User: A tyrosine sits on a helix of my target, a DUF2203 family protein, among charged and aliphatic side chains. What suits a minibinder to this surface?

Target: MSPRICLPPHTRREHMPSFTRAQAEALLPKVRPLLEDLQRRKAAYDRRPTDPVAKEINALLLEIAHLGAEVKDPDSGLIDFRTVRRGREVYLCWKLGEGDRITYWHDMETGFAGRKLIED

Starting binder: MSFEEEILDLFLEYREKIKNLSPSSKEYREIKKEYKEKFKELLRKEYEKEGGNPEGILIFLAKLYFKYRDSNIYYFLIQILEEVIEEAKRQ

Co-folded model of the target and the binder:
């Protein structure tokens, strides 16, 4: 049995595991093609829900999670990375089409609708 | 009752209990802790029944995510399943 499930350390709650903005941005070249594939497969699943396609989508969700991103909306290609801002755990927020930089963040409670520009 | 029926019932019950609560509230954290144990027992039982192959569990968790669009609960359940798998390795 292969232990294919590997979530980022911050999901284990013993430490403050996080990604800096630079670390998350460095992962985008690997994450972007997976997320594009996920978006395409999800569209196919919506047209014809079958177990083989659900399995393909789940494999992509897990691979993206292994890289450290949580997929918050597979349809739009929206992802979050856990980070620390002013001593609090928040999300760096990025979506397909937003380029090579991660420019938004939001609290755990507000999600995409409440995201704010990163002002350094 | 099948695993799929049991996990769906528990999922809907949990979702209903937390739907109007802030993730930072004490009540939310207490409910999450209670339901973590319930989910974990159910996932462990199914994982053992399937001979340590999580494929069927993973497919169904993805289906719940697609249908209810609740990424937070999806990743919560994935975390719990990871714990189940890791605990099984130590046996």
């Amino acid at each position: 049995m292969s232990p294919r499930i590997c979530l980022p350390p911050h999901t284990r709650r013993e430490h403050m595991p996080s990604f800096t903005r630079a670390q998350a941005e460095a992962l985008l070249p690997k994450v972007r093609p997976l997320l594009e594939d996920l978006q395409r497969r999800k569209a196919a699943y919506d047209r014809r829900p079958t177990d083989p396609v659900a399995k393909e989508i789940n494999a992509l969700l897990l691979e993206i999670a292994h890289l450290g991103a949580e997929v918050k909306d597979p349809d739009s290609g929206l992802i979050d990375f856990r980070t620390v801002r002013r001593g609090r755990e928040v999300y760096l927020c990025w979506k397909l089409g937003e380029g090579d930089r991660i420019t938004y963040w939001h609290d755990m409670e507000t999600g995409f609708a409440g995201r704010k520009l990163i002002e350094d | 009752m099948s695993f799929e029926e049991e996990i769906l019932d528990l999922f809907l019950e949990y979702r209903e209990k937390i739907k109007n609560l802030s993730p930072s509230s004490k009540e939310y954290r207490e409910i999450k802790k209670e339901y973590k144990e319930k989910f974990k027992e159910l996932l462990r039982k199914e994982y053992e029944k399937e001979g340590g192959n999580p494929e069927g569990i993973l497919i169904f968790l993805a289906k719940l995510y697609f249908k209810y669009r609740d990424s937070n609960i999806y990743y919560f359940l994935i975390q719990i399943l990871e714990e189940v798998i890791e605990e099984a390795k130590r046996q």

Expert: The structures and binding effects here are all computed, not measured. Each design is compared with its parent, the best binder so far. Mutated residues are the binder's, and their contact partners are the target's.

User: Tyr74 hydrogen-bonds to Asn58 and rests against Leu61. What does Tyr74→Lys do to binding?

Expert: It greatly impairs predicted binding, and no reliable pose emerges. A flexible, charged chain probably cannot replace a ring beside the target's leucine.

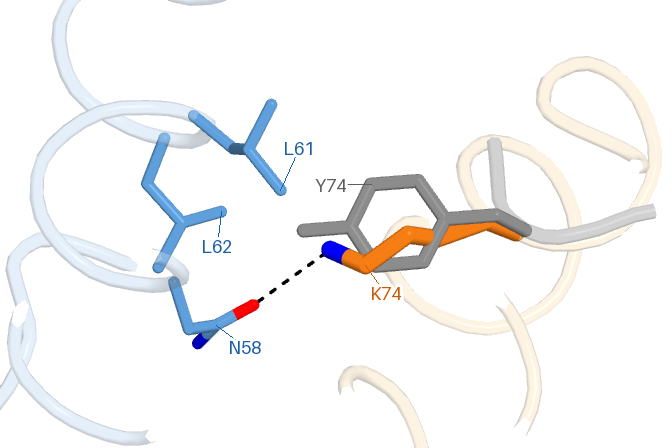
Tyr74→Lys near Asn58, Leu61 and Leu62, with the old side chain gray, the new orange and target residues blue. In every panel, a dashed line is a polar contact in that particular model; only those that persist from model to model count as bonds in the text.

User: Ser24 hydrogen-bonds from a loop to Glu109. Might Ser24→Asn bind more poorly?

Expert: No, similar binding is expected, so the parent stays. Asparagine makes the same hydrogen bond.

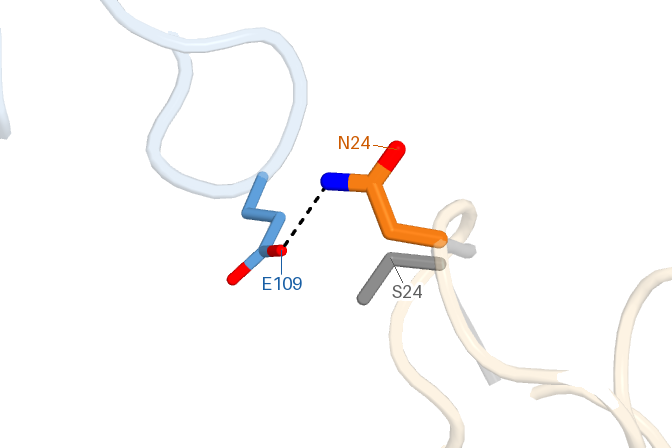
Ser24→Asn beside target Glu109.

User: Tyr75 lies against Glu70 and hydrogen-bonds to the Val71 backbone. Would Tyr75→Gly bind better or worse?

Expert: Far worse, by prediction. Glycine holds no steady contact and may also loosen the binder's fourth helix.

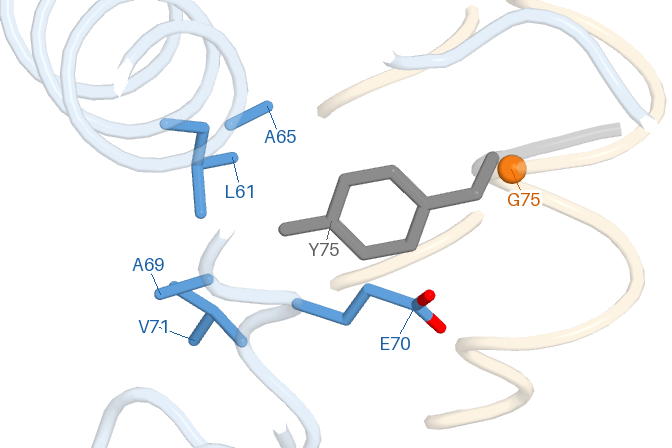
Tyr75→Gly near target Glu70 and Val71.

User: Asn72 only grazes Lys72. Explain the effect of Asn72→Asp.

Expert: It enhances predicted binding, making this design the parent. Aspartate forms a salt bridge with target Lys72, which apparently outweighs repulsion from nearby Glu70.

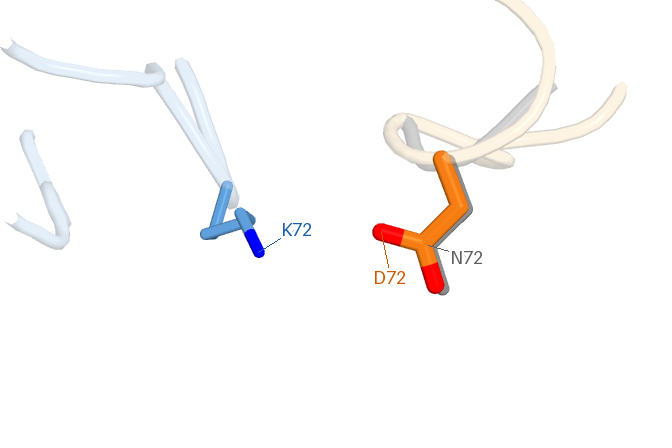
Asn72→Asp beside target Lys72.

User: Pro54 brushes Ile5, while Glu55 lies along Lys55 in a salt bridge. Might Pro54→Gln with Glu55→Arg weaken binding?

Expert: Yes, poorer binding is expected. Glutamine still only brushes Ile5, and arginine puts a positive charge beside Lys55. Repulsion is plausible, though neither mutation is tested alone.

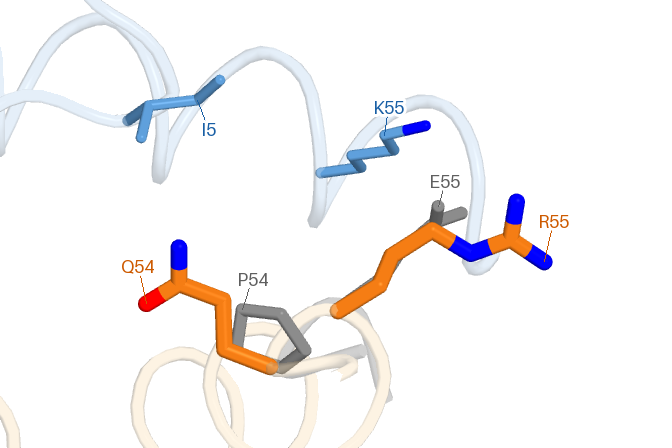
Pro54→Gln and Glu55→Arg near target Ile5 and Lys55.

User: Tyr65 and Tyr74 both touch Leu61, hydrogen-bonding to the Val71 backbone and Asn58 respectively. Is Tyr65→Ala with Tyr74→His better or worse?

Expert: Much worse in the prediction, with no dependable placement of the binder. Shrinking both side chains probably uncovers target Leu61.

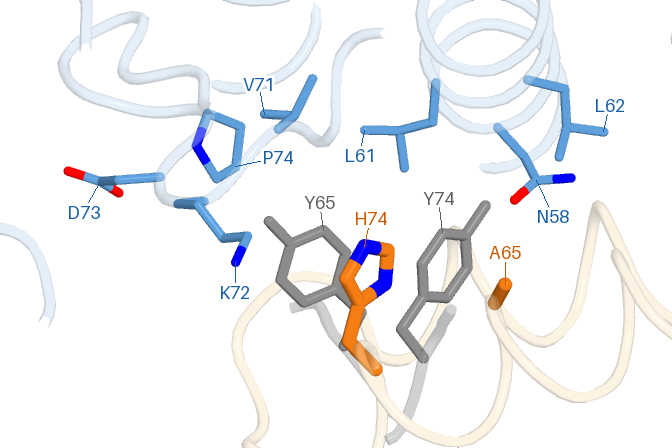
Tyr65→Ala and Tyr74→His laid onto the parent's pose, near target Asn58, Leu61 and Val71.

User: Lys63 forms a salt bridge with Asp51. What does Lys63→Glu do?

Expert: It impairs modelled binding. Glutamate merely skims Tyr45 and Ala54, and several neighbouring contacts shift. Losing the charge pair is the likely cost.

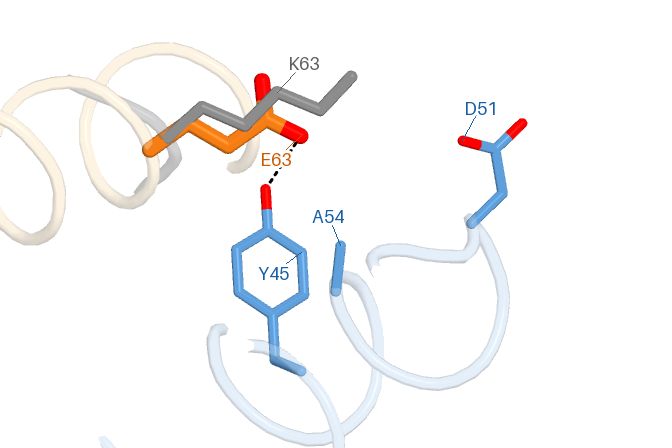
Lys63→Glu near target Tyr45, Asp51 and Ala54.

User: Ser24 bonds to Glu109, and Phe66 nestles among Lys42, Tyr45, Ala54 and Ile57. Might Ser24→Lys with Phe66→Glu bind less well?

Expert: Yes, far poorer binding is expected. Lysine loses the hydrogen bond and approaches positive Arg88. Glutamate pairs with Lys42, but nears negative Asp46 and leaves Ala54 and Ile57. Either mutation could contribute.

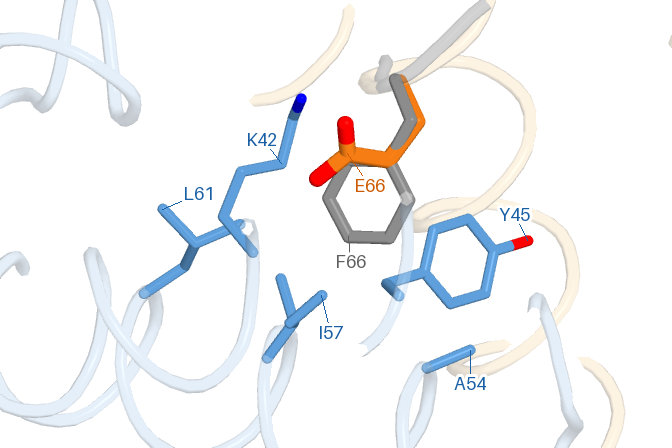
Phe66→Glu among target Lys42, Tyr45, Ala54 and Ile57.

User: With Glu55 paired to Lys55 and Phe66 in that pocket, would Glu55→Asp plus Phe66→Tyr be better or worse?

Expert: Far worse, as computed. Aspartate keeps the salt bridge but loses the packing, while tyrosine trades Ala54 for Pro74. The pocket may dislike a hydroxyl, but these modest changes do not readily explain so large a drop.

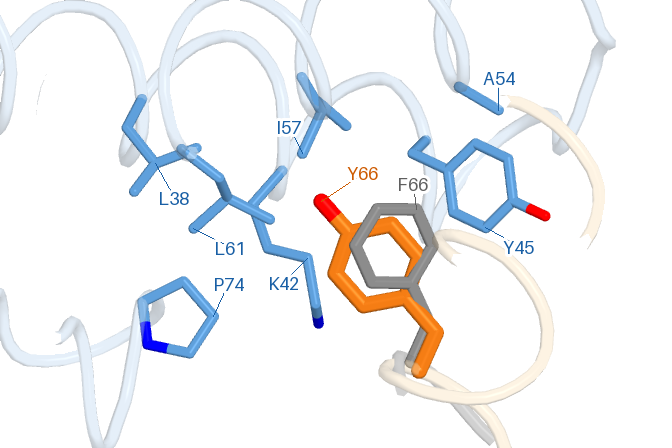
Phe66→Tyr among target Lys42, Tyr45, Ile57 and Pro74.

User: Glu55 engages Lys55, and Tyr75 meets Glu70 and Val71. Explain what Glu55→Gly with Tyr75→Ile does.

Expert: It severely impairs predicted binding, leaving the pose uncertain. Glycine cannot form the salt bridge, and isoleucine lacks tyrosine's ring and hydroxyl, so both may matter.

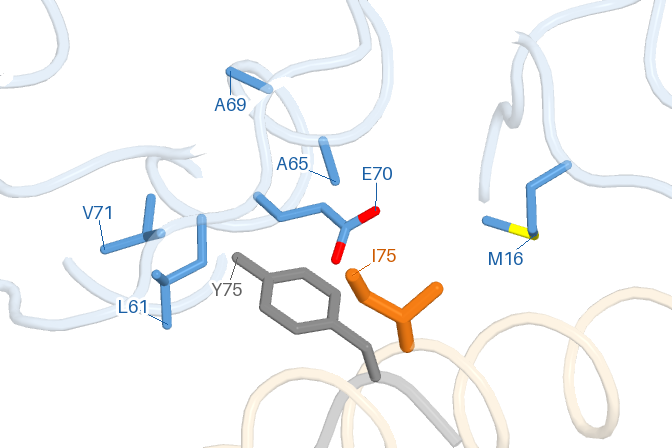
Tyr75→Ile near target Glu70 and Val71.

User: Ser22 hydrogen-bonds to Glu109, and Lys63 pairs with Asp51. Might Ser22→His with Lys63→Arg bind more poorly?

Expert: Yes, weaker binding is predicted. Histidine touches Glu109 without the hydrogen bond, while arginine keeps the salt bridge. The lost bond or arginine's different shape could be responsible.

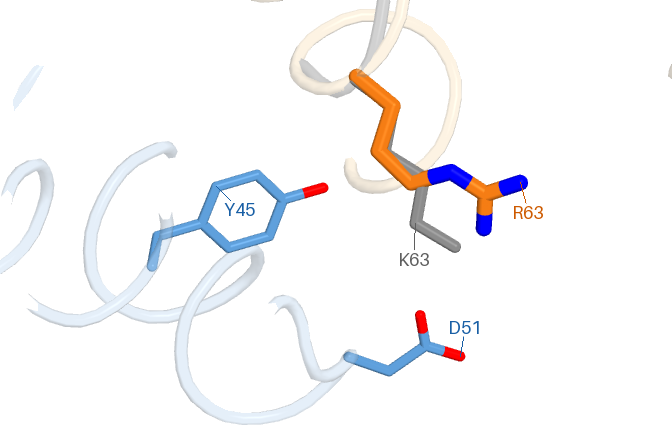
Lys63→Arg near target Tyr45 and Asp51.

User: Back at Tyr74, against Asn58 and Leu61, would Tyr74→Met bind better or worse?

Expert: Much worse, the prediction says. Methionine hardly reaches Leu61 and makes no bond to Asn58. Together with the lysine result, this suggests that a flexible chain, even a hydrophobic one, cannot replace the ring.

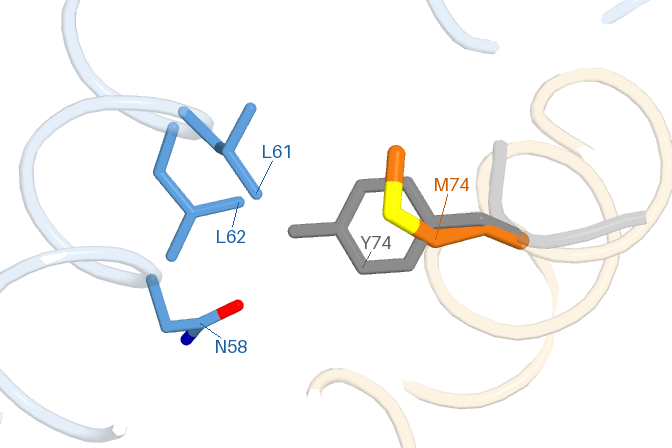
Tyr74→Met near target Asn58, Leu61 and Leu62.

User: Phe66 fills the pocket by Tyr45 and Ile57. What does Phe66→Gly do?

Expert: It sharply reduces predicted binding. Only a faint contact with Lys42 remains. The pocket is probably left empty, and glycine may destabilize the binder's third helix.

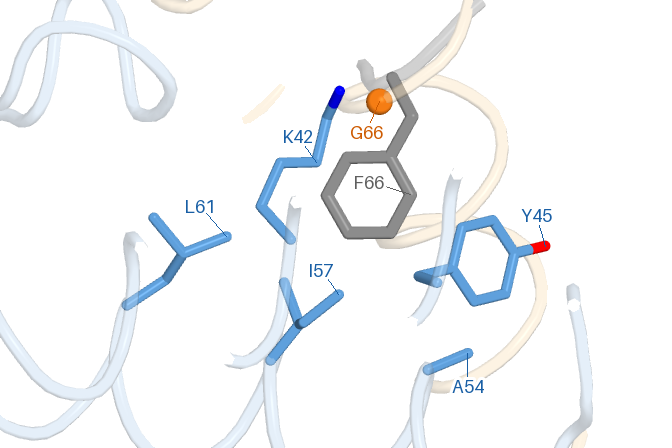
Phe66→Gly among target Lys42, Tyr45, Ala54 and Ile57.

User: Ala62 touches Asn58, and Ile78 touches target Leu62. Might Ala62→Leu with Ile78→Met weaken binding?

Expert: No, better binding is expected, and this design becomes the parent. The new leucine reaches Ala54 and Ile57 as well as Asn58, while methionine keeps the same partner. Binder Tyr65 loses its Leu61 contact, and Tyr74 its bond to Asn58. Fuller hydrophobic packing may compensate, though neither mutation can be credited alone.

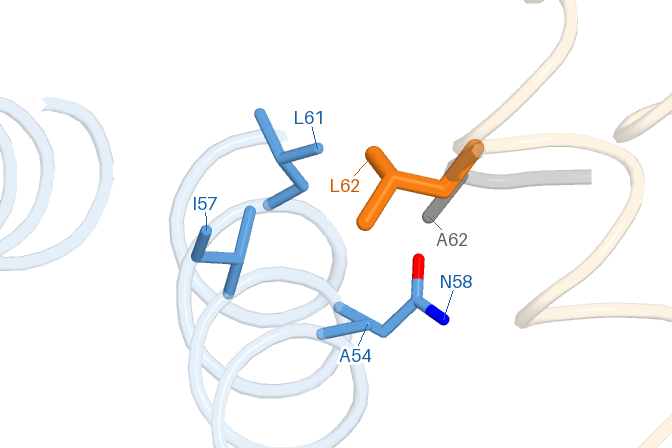
Ala62→Leu near target Ala54, Ile57 and Asn58.

User: Ser71 rests against Lys72. Is Ser71→Ala better or worse?

Expert: Neither; predicted binding is about the same, and the parent stays. Alanine keeps the contact, suggesting the hydroxyl is dispensable.

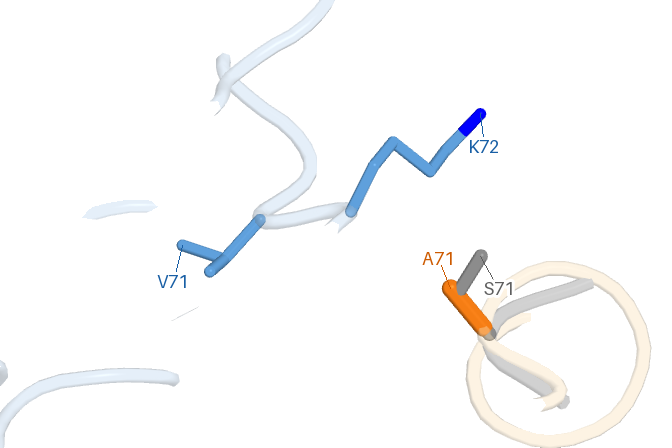
Ser71→Ala beside target Val71 and Lys72.

User: Binder Leu62 covers Ala54, Ile57 and Asn58, while Phe66 meets Lys42, Tyr45 and Ile57. Explain the effect of Leu62→Glu with Phe66→Leu.

Expert: It greatly impairs modelled binding, and no trustworthy pose results. A charge on the hydrophobic patch and a smaller side chain in the pocket could both hurt.

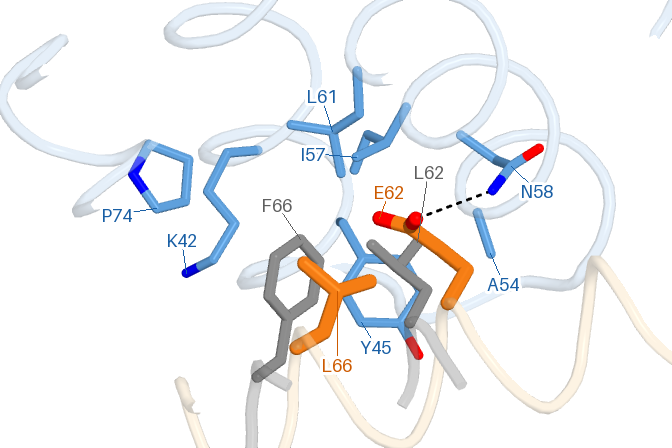
Leu62→Glu and Phe66→Leu near target Tyr45, Ala54, Ile57 and Asn58.

User: In this parent, Arg69 scarcely reaches Asp75. Might Arg69→Lys bind more poorly?

Expert: No, similar binding is expected, so arginine stays. Lysine has no lasting contact, but there was probably little to lose.

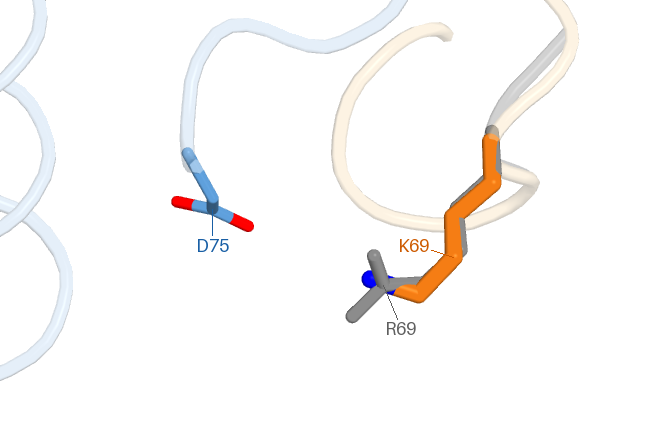
Arg69→Lys near target Asp75.

User: Which design comes out best, and what does this target want?

Expert: The best carries Ala62→Leu, Asn72→Asp and Ile78→Met. It is predicted to bind better than the starting binder, with a confidently modelled interface.

Final binder: MSFEEEILDLFLEYREKIKNLSPSSKEYREIKKEYKEKFKELLRKEYEKEGGNPEGILIFLLKLYFKYRDSDIYYFLMQILEEVIEEAKRQ

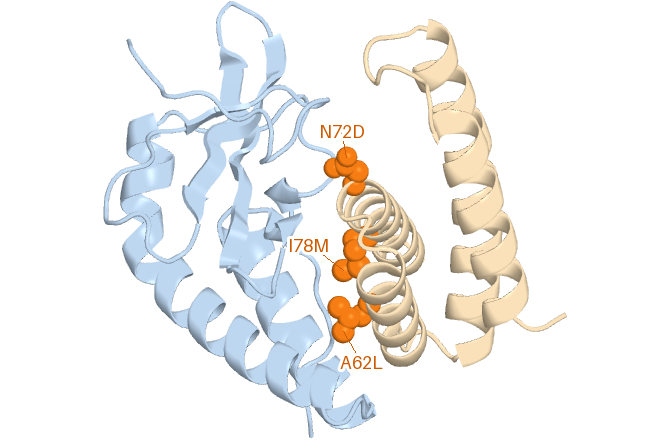
The final complex, with the target pale blue, the binder pale orange and the side chains changed from the start as orange spheres.

The predictions favor an aromatic core on the binder: Phe66 in the pocket by target Tyr45, Tyr74 against target Leu61, and Tyr75 bonded to the target's Val71 backbone. Binder Tyr65 bonds there too, though it is never mutated alone. Beside this core, they favor hydrophobic Leu62 and Met78, tested as a pair.

Around the edge, they favor complementary charges: binder Glu55, Lys63 and Asp72 facing target Lys55, Asp51 and Lys72 respectively. Binder Ser24, Arg69 and Ser71 tolerate conservative changes. The predictions argue against reversing the edge charges, replacing the core rings with small or flexible side chains, or putting charge into the hydrophobic centre.